The target is J6X82_05395, a UPF0102 family protein from a Bacteroidales bacterium. The site on it spans a helix, the loop and strand that follow, and a nearby helical patch. The binder is a nanobody. All structures and outcomes here are computed, with no affinity measurements behind them.

Target sequence: MKTKKQIVGSRGEEEACLWLIGQGHRVLRRNWRASHLELDIITIRGRTIHIVEVKTRSGDTPVAPESKVDYLKRQRLVRAAGAFMNDSLRGSLPADVEVQFDVLTVVFEEPEPRIQYFPQAFIPMYF

Starting nanobody: QVQLVESGGGLVQTGDSLRLSCAASGRTSSIDIMGWFRQAPGKERELVAAIFVSSGSTYYADFAKGRFTISRDNAKNMLYLRMSSLKPEDTAVYYCAALEPTYSRSENGYFDYWGQGTQVTVSS

Co-folded model of the target and the binder:
């Protein structure tokens, strides 16, 4: 049984997914998990894999920095993306795809949800 | 492994309504999203509307909002597109499509399975 917060979050992820499809994205996976790693929506468009973090809100709360992803979350997302690319998609994607980390916010309003998309919300550091 | 068959296309007049149907058969249990696309001569295929099978959440392209309604009858494995206030620019082949968000599928288009298409022609 889902809580009210889980139901709102699940609906937000569905709205985000449909919006991305409308923008030309092909959805590869939703709610991908491996061990403690989790990715909300994974898409491809052109030669770019988009790791999309979805933030859902209900009601009229003041806007926080909605595009921001804190440092620890960034590290988890980068590890999750690496695991996803190595495990699930070995031969089915172009060899030189780029990986991009995006944030998408869904605010449930009348008459319809308001979506904001922040492509490349952060760029992972290289060693 | 999933077959999609459209029906309901035809020649209509500006301002008319028309309902397209899509029968889904085969291994449909893993289908997550279904949708309608259209392609006018010389143009790229474009999304018209989409629906999540389980929740019924919908999406409409801007040109379809207020005029078109996507719906699904789960018991019959049917997808519908009700189109009203049709215009000559709605003339196109309309395709039913389904998405199975698992790996290793075709790189063509946004969806994994496609119907043969049904022609809709709207005369002025």
């Amino acid at each position: 049984m889902k809580t009210k917060k889980q139901i709102v979050g699940s609906r937000g992820e569905e709205e985000a997914c449909l919006w991305l499809i409308g923008q030309g994205h092909r959805v590869l996976r939703r709610n991908w998990r491996a061990s403690h790693l989790e990715l909300d929506i994974i898409t491809i468009r052109g030669r770019t894999i988009h790791i999309v973090e979805v933030k859902t809100r209900s009601g009229d709360t003041p806007v926080a920095p909605e595009s921001k992803v804190d440092y620890l979350k960034r590290q988890r997302l980068v590890r999750a993306a690496g695991a996803f690319m190595n495990d699930s998609l070995r031969g089915s994607l172009p060899a030189d795809v780029e990986v991009q980390f995006d944030v998408l916010t869904v605010v449930f309003e009348e008459p319809e949800p308001r979506i904001q998309y922040f492509p490349q919300a952060f760029i992972p550091m290289y060693f | 492994q999933v077959q999609l068959v459209e029906s309901g296309g035809g020649l209509v007049q500006t301002g008319d309504s028309l309902r397209l149907s899509c029968a889904a058969s085969g291994r449909t249990s893993s289908i997550d999203i279904m949708g309608w696309f259209r392609q006018a001569p010389g143009k790229e295929r474009e999304l018209v509307a989409a629906i999540f099978v389980s929740s019924g959440s919908t999406y409409y392209a801007d040109f379809a909002k207020g005029r078109f309604t996507i719906s699904r009858d789960n018991a019959k494995n049917m997808l519908y597109l009700r189109m009203s206030s049709l215009k000559p620019e709605d003339t196109a082949v309309y395709y039913c499509a389904a998405l199975e968000p698992t790996y290793s599928r075709s790189e063509n288009g946004y969806f994994d399975y496609w119907g043969q298409g049904t022609q809709v022609t709207v005369s002025s």

Both chains are numbered sequentially, without an antibody numbering scheme. The target's helix offers acidic Glu14 and Glu15 beside hydrophobic Leu18 and Ile21, while its strand carries basic Arg26, Arg29 and Arg30. The nanobody meets the helix mainly with CDR2 and the strand mainly with CDR3. Each mutant is made from the running best and compared with it.

## Position 101

The first edit, p.Pro101Ile, replaces a CDR3 proline that only grazes the target's Val27, Leu28 and Arg29. The mutant is predicted to bind more tightly and becomes the running best.

Ile101 packs against the target's Val27, Arg29 and Arg30, and neighbouring Thr102 gains a backbone hydrogen bond to Arg29, although the binder's Asp32 loses its salt bridge with Arg30. Isoleucine probably reaches surface that proline cannot, including the greasy stems of the arginines.

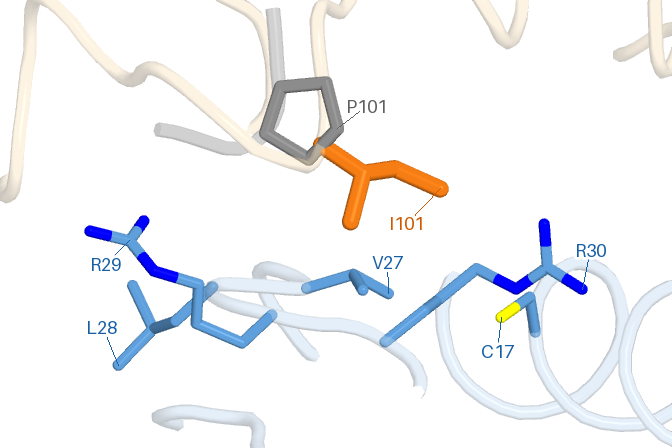
The edit p.Pro101Ile beside target Cys17, Val27, Leu28, Arg29 and Arg30, with the old side chain gray, the new one orange and target residues blue. Dashes in these pictures mark polar contacts in a single prediction; the discussion ignores those that don't recur across predictions.

## Position 58

In CDR2, p.Thr58Asn changes a residue that just brushes the target's Leu18. Predicted binding stays about the same, and the edit is left behind. Asparagine is equally peripheral, and nearby hydrogen bonds to the target's glutamates merely change partners.

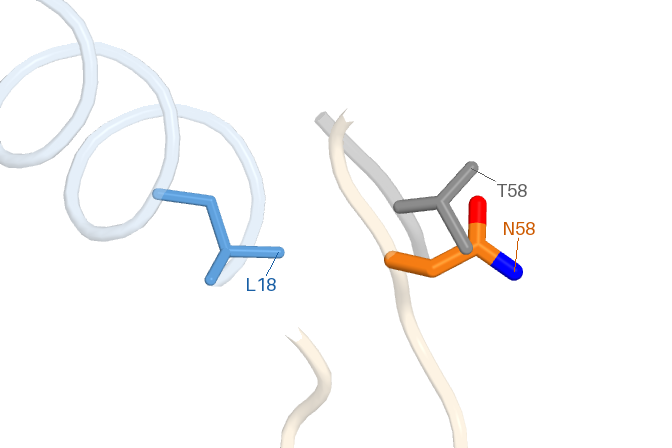
The edit p.Thr58Asn beside target Leu18.

## Positions 57 and 111

This mutant combines p.Ser57Asp and p.Phe111Trp. Ser57 hydrogen bonds to the target's Glu15, while Phe111, in CDR3, rests against its Ile21. The pair is predicted to bind far more weakly and is dropped.

No reliable bound arrangement emerges, so there are no new contacts to inspect. Aspartate could be repelled by the target's Glu14 and Glu15, or tryptophan could be too bulky, but the two effects cannot be separated.

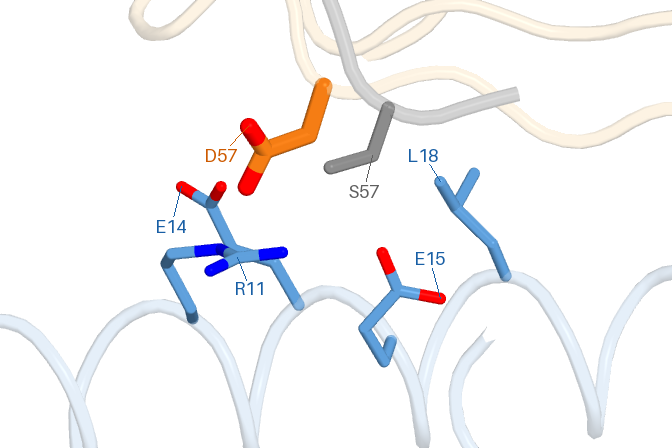
The edit p.Ser57Asp beside target Arg11, Glu14, Glu15 and Leu18.

## Position 110

Next comes p.Tyr110Leu in CDR3. The tyrosine lies against the target's Gly24 and His25, hydrogen bonds to the Gly24 backbone, and uses its own backbone to bond with Arg26. With leucine, the nanobody is predicted to bind more tightly, making this the running best.

Leu110 retains the backbone bond and extends its packing to Arg26. The binder's Ser104 also gains hydrogen bonds to the target's Val27 and Arg29. Removing the large ring may let CDR3 settle better along the strand.

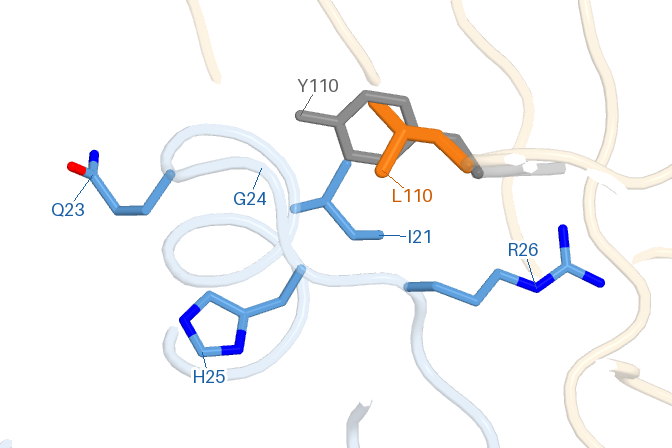
The edit p.Tyr110Leu beside target Ile21, Gln23, Gly24, His25 and Arg26.

## Position 112

The edit p.Asp112Leu replaces a CDR3 aspartate that forms a salt bridge with the target's Arg26. This mutant is predicted to bind far more weakly and is discarded.

The complex no longer has a dependable modelled arrangement. Leucine resembles aspartate in shape but can neither balance arginine's charge nor accept its hydrogen bonds. As this is the only edit, the salt bridge is likely an anchor, though the aspartate may also support the loop's shape.

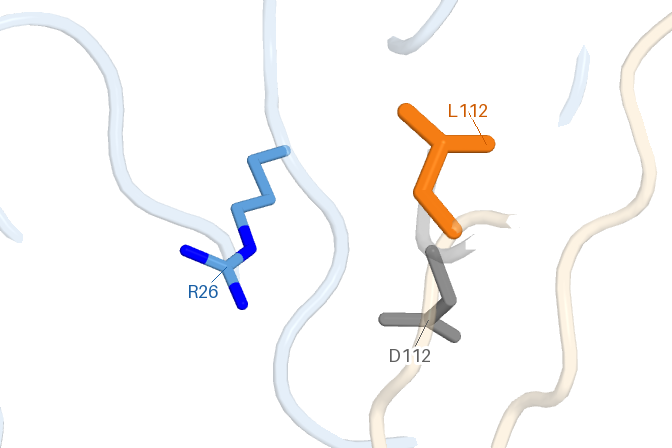
The edit p.Asp112Leu beside target Arg26.

## Position 107

With p.Glu107Asn, CDR3 gives up a charge that lies in faint contact with the target's Ser92. The prediction is essentially unchanged, so Glu107 stays. Asparagine hydrogen bonds to the Ser92 backbone, but the binder loses packing on the target's Leu28 and Ile44, which may offset the gain.

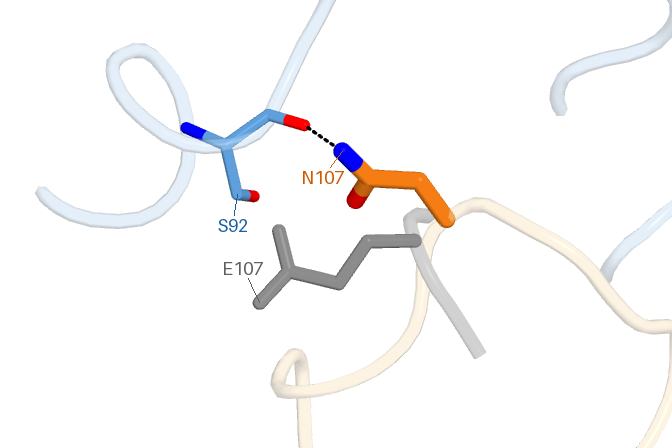
The edit p.Glu107Asn beside target Ser92.

## Positions 57 and 110

Here p.Ser57Asp is paired with p.Leu110Arg. Ser57 now only skims the target's Arg11, Glu14, Glu15 and Leu18, while Leu110 packs along Gly24, His25 and Arg26. The result is predicted to bind far more weakly, and neither edit is kept.

Again, no convincing complex is modelled. Each edit puts like charges close together: aspartate near the target's glutamates, and arginine near its Arg26. Suspicion falls on Asp57 because it has now appeared in both double mutants, but it has not been tested alone.

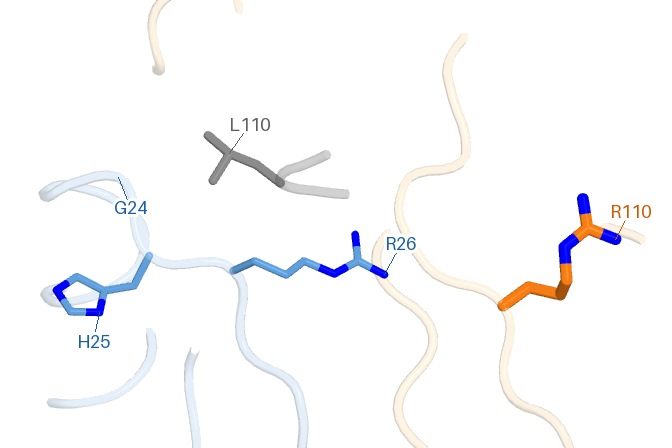
The edit p.Leu110Arg, laid onto the earlier design's pose, beside target Gly24, His25 and Arg26.

## Position 54

The CDR2 edit p.Ser54Asp replaces a serine that hydrogen bonds to the target's Glu14. The mutant is predicted to bind about as tightly as the running best, which stands. Asp54 makes no lasting target contact. The serine's bond seems dispensable, and an acid here may simply point into solvent.

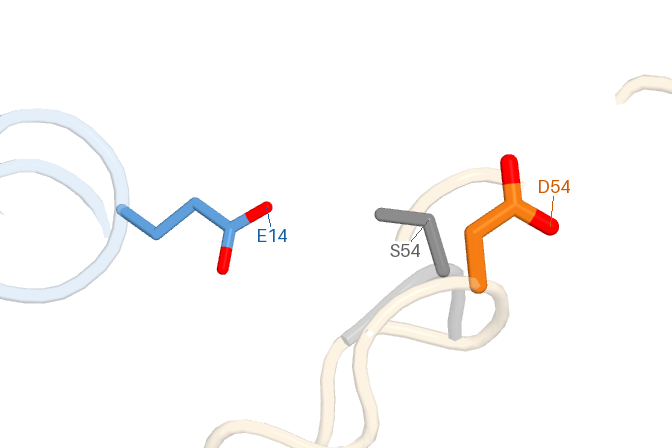
The edit p.Ser54Asp beside target Glu14.

## Positions 102 and 105

Two CDR3 edits arrive together, p.Thr102His and p.Arg105Lys. The backbones of Thr102 and Arg105 hydrogen bond to the target's Arg29 and Arg26, respectively, and Arg105 also leans on its Leu89. Predicted binding hardly moves, and the pair is set aside.

Both new residues touch the strand only lightly, and the binder's Ser104 loses contacts there too. The contacts do not explain why these losses cost so little.

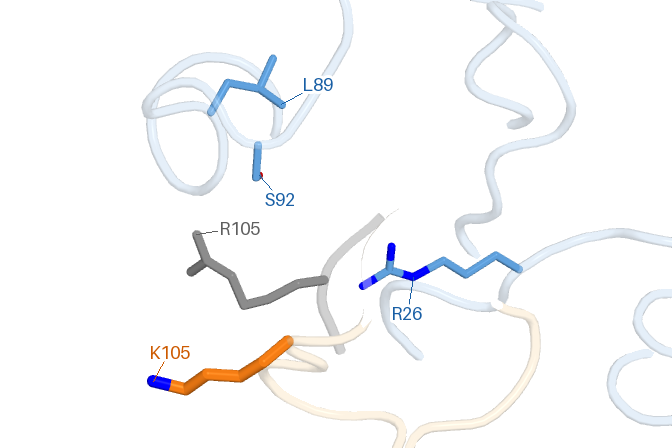
The edit p.Arg105Lys beside target Arg26, Leu89 and Ser92.

## Positions 57 and 106

This mutant carries p.Ser57Thr and p.Ser106Pro. Ser57 sits loosely against the target's helix, while Ser106, in CDR3, packs on the target's Ile44 and hydrogen bonds to its Ser92 backbone. The combination is predicted to bind more tightly, and both edits enter the running best.

Thr57 hydrogen bonds to the target's Glu14 and packs against Glu14 and Glu15. Pro106 nestles among the target's Leu28, Leu89, Ser92 and Leu93. Threonine adds a methyl group while keeping an uncharged hydroxyl, and proline suits a leucine patch and may stiffen the loop. Either or both could account for the gain, which comes despite some hydrogen bonds being lost elsewhere.

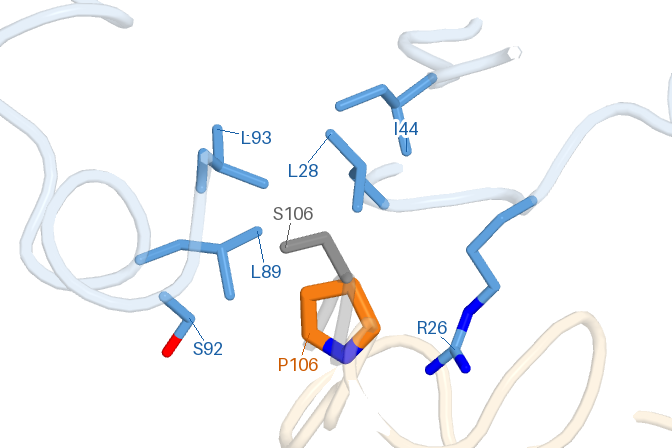
The edit p.Ser106Pro beside target Arg26, Leu28, Ile44, Leu89, Ser92 and Leu93.

## Position 110 again

The edit p.Leu110Gln puts a polar side chain where leucine packs on the target's Gly24, His25 and Arg26. The two versions are predicted to bind about equally, and leucine stays.

Glutamine still packs on Gly24 and His25, and hydrogen bonds to the target backbone at Ile21 and His25. Those bonds may compensate for the lost packing on Arg26, so the position apparently need not be hydrophobic.

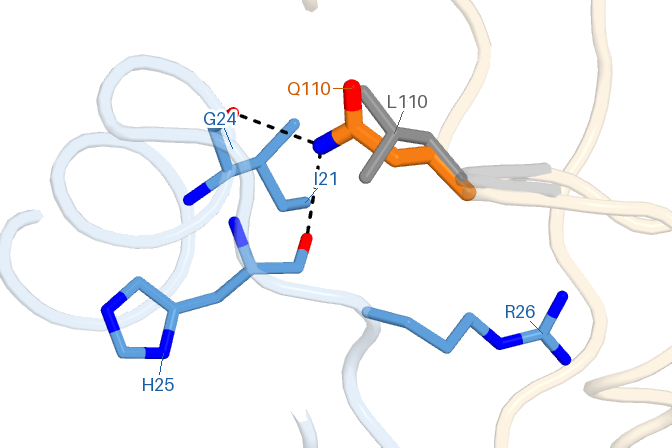
The edit p.Leu110Gln beside target Ile21, Gly24, His25 and Arg26.

## Position 105

In p.Arg105Thr, the outgoing arginine holds the target's Arg26 through a backbone hydrogen bond. No real change in binding is predicted, and the edit is not adopted. Threonine preserves that bond and packs on the target's Leu89 and Ser92, while the binder's Pro106 slips off Leu89. Arginine's length and charge seem to add little here.

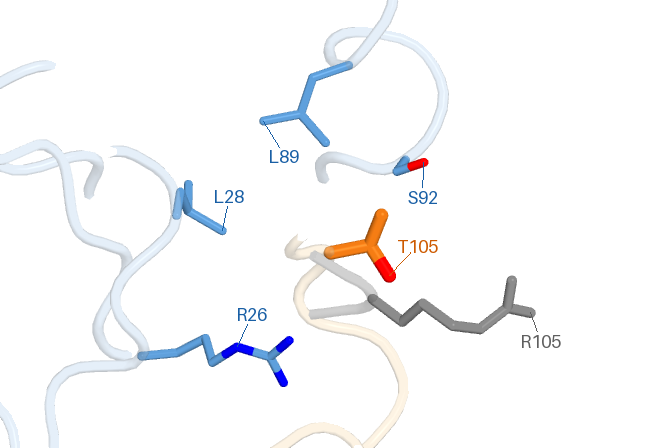
The edit p.Arg105Thr beside target Arg26, Leu28, Leu89 and Ser92.

## Position 59

The edit p.Tyr59Trp enlarges a CDR2 ring that lies on the target's Leu18, Trp19 and Gly22. Predicted binding remains level, so tyrosine is retained. Tryptophan covers Leu18 and Gly22 but loses Trp19, suggesting that the larger ring finds no extra surface to use.

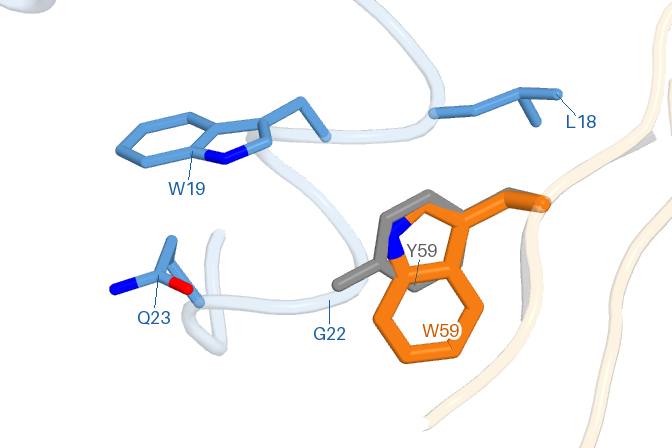
The edit p.Tyr59Trp beside target Leu18, Trp19, Gly22 and Gln23.

## Position 50

With p.Ala50Ser, a hydroxyl is added to a CDR2 residue at the fringe of the target's Leu18. The mutant is expected to bind much as before and is not carried forward. Serine also just skims Leu18, and its hydroxyl finds no target partner.

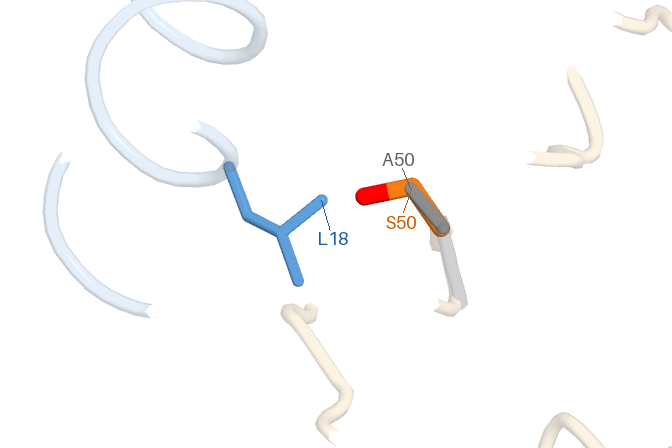
The edit p.Ala50Ser beside target Leu18.

## Position 58 again

The edit p.Thr58Ile swaps a threonine in slight contact with the target's Glu15 and Leu18. The computed outcome is a tie, leaving the running best in place. Isoleucine comes no closer to engaging them. Since asparagine was also neutral, this side chain probably lies outside the working interface.

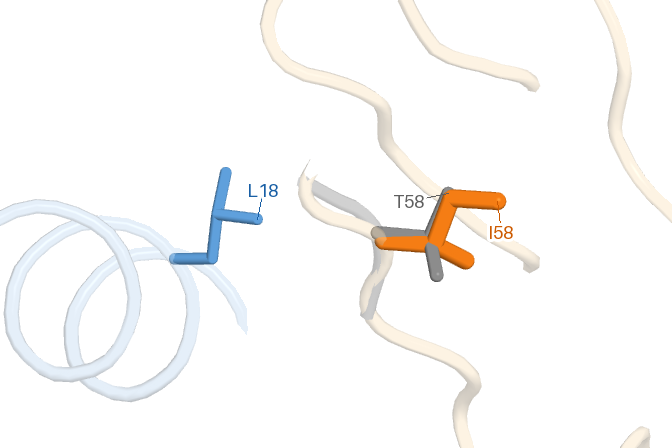
The edit p.Thr58Ile beside target Leu18.

## Positions 99 and 110

Both p.Leu99Gln and p.Leu110Val fall in CDR3. Leu99 lightly touches the target's Ile21, Arg26 and Val27, while Leu110 packs on its Gly24, His25 and Arg26. Together the edits yield a nanobody predicted to bind more weakly, and both are dropped.

Gln99 hydrogen bonds to the target's Val27 backbone. Val110 makes a backbone bond to Arg26 but packs only on Gly24. Burying a polar group at 99 may cost more than its new bond returns, or valine's branching may fit the loop poorly. Neither edit is isolated.

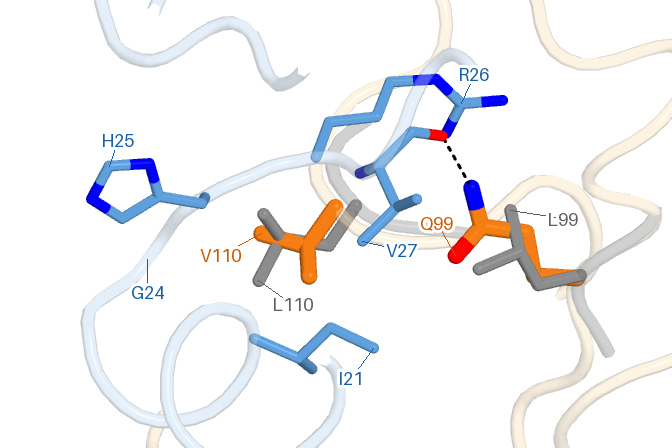
The edits p.Leu110Val and p.Leu99Gln beside target Ile21, Gly24, His25, Arg26 and Val27.

## Positions 103 and 109

This CDR3 mutant joins p.Tyr103Leu with p.Gly109Asp. Tyr103 has no persistent target contact by now, and the Gly109 backbone hydrogen bonds to the target's Arg26. Binding is predicted to be comparable, and the running best is unchanged.

Leu103 only brushes the target's Arg29. Asp109 keeps the backbone bond without forming a salt bridge, so simply placing an acid near an arginine appears insufficient.

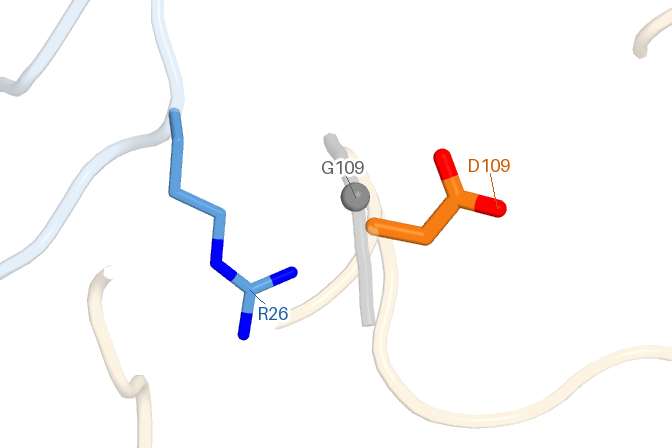
The edit p.Gly109Asp beside target Arg26.

## Positions 109 and 110

Here p.Gly109Asp accompanies p.Leu110Pro. Gly109 supplies its backbone bond to the target's Arg26, and Leu110 its packing from Gly24 to Arg26. The pair makes no appreciable difference to predicted binding and is not kept.

Asp109 again preserves the bond, while Pro110 makes only glancing contact with His25 and Arg26. The contacts do not explain this tolerance, but it suggests that leucine's advantage over tyrosine owed more to shedding bulk than to extra packing.

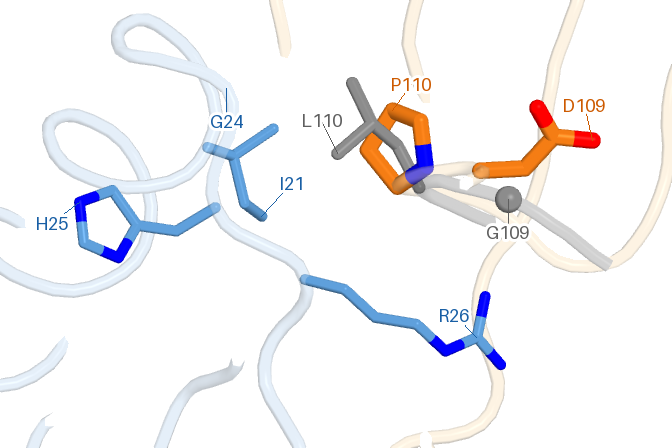
The edits p.Leu110Pro and p.Gly109Asp beside target Ile21, Gly24, His25 and Arg26.

## What this target wants

The overall best carries p.Ser57Thr, p.Pro101Ile, p.Ser106Pro and p.Tyr110Leu. It is predicted to bind far more tightly than the starting nanobody, with a confidently modelled interface.

Final nanobody: QVQLVESGGGLVQTGDSLRLSCAASGRTSSIDIMGWFRQAPGKERELVAAIFVSSGTTYYADFAKGRFTISRDNAKNMLYLRMSSLKPEDTAVYYCAALEITYSRPENGLFDYWGQGTQVTVSS

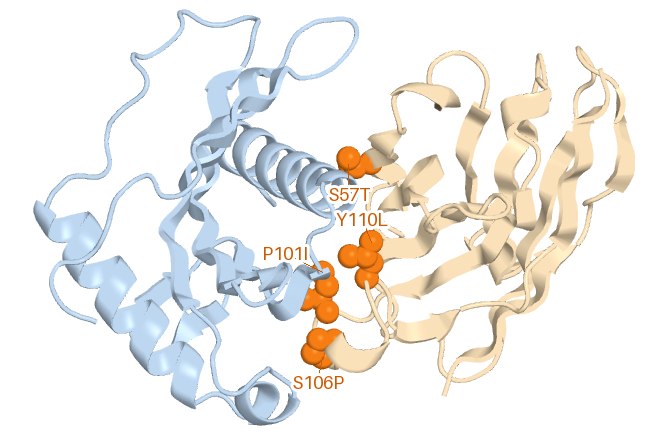
The whole final complex, with the target pale blue, the binder pale orange and side chains that differ from the start shown as orange spheres.

Along the target's strand, the predictions favor an acid at binder position 112 to pair with Arg26, which also hydrogen bonds with Ser104 and the CDR3 backbone. They favor hydrophobic isoleucine at 101 against the target's Val27, Arg29 and Arg30, and leucine or glutamine at 110 beside its Gly24 and His25. Proline at 106, on the target's leucine patch, and threonine at 57, beside its glutamates, are favored as a pair.

On the target's helix, the model places the binder's aromatic Phe52 and Tyr59 around Leu18, Leu47 and Phe111 on Ile21, and the Ser55 hydroxyl on Glu14. The binder's Lys65 adds a salt bridge to the target's Glu112. None of these was shown to be essential on its own. Binder positions 50, 54, 58, 105 and 107 accept the edits tried with little predicted effect.

Above all, the predictions argue against trading the binder's Asp112 for a hydrophobic residue. With less certainty about which edit is responsible, they also disfavor Asp57 alongside either Trp111 or Arg110, and Gln99 alongside Val110.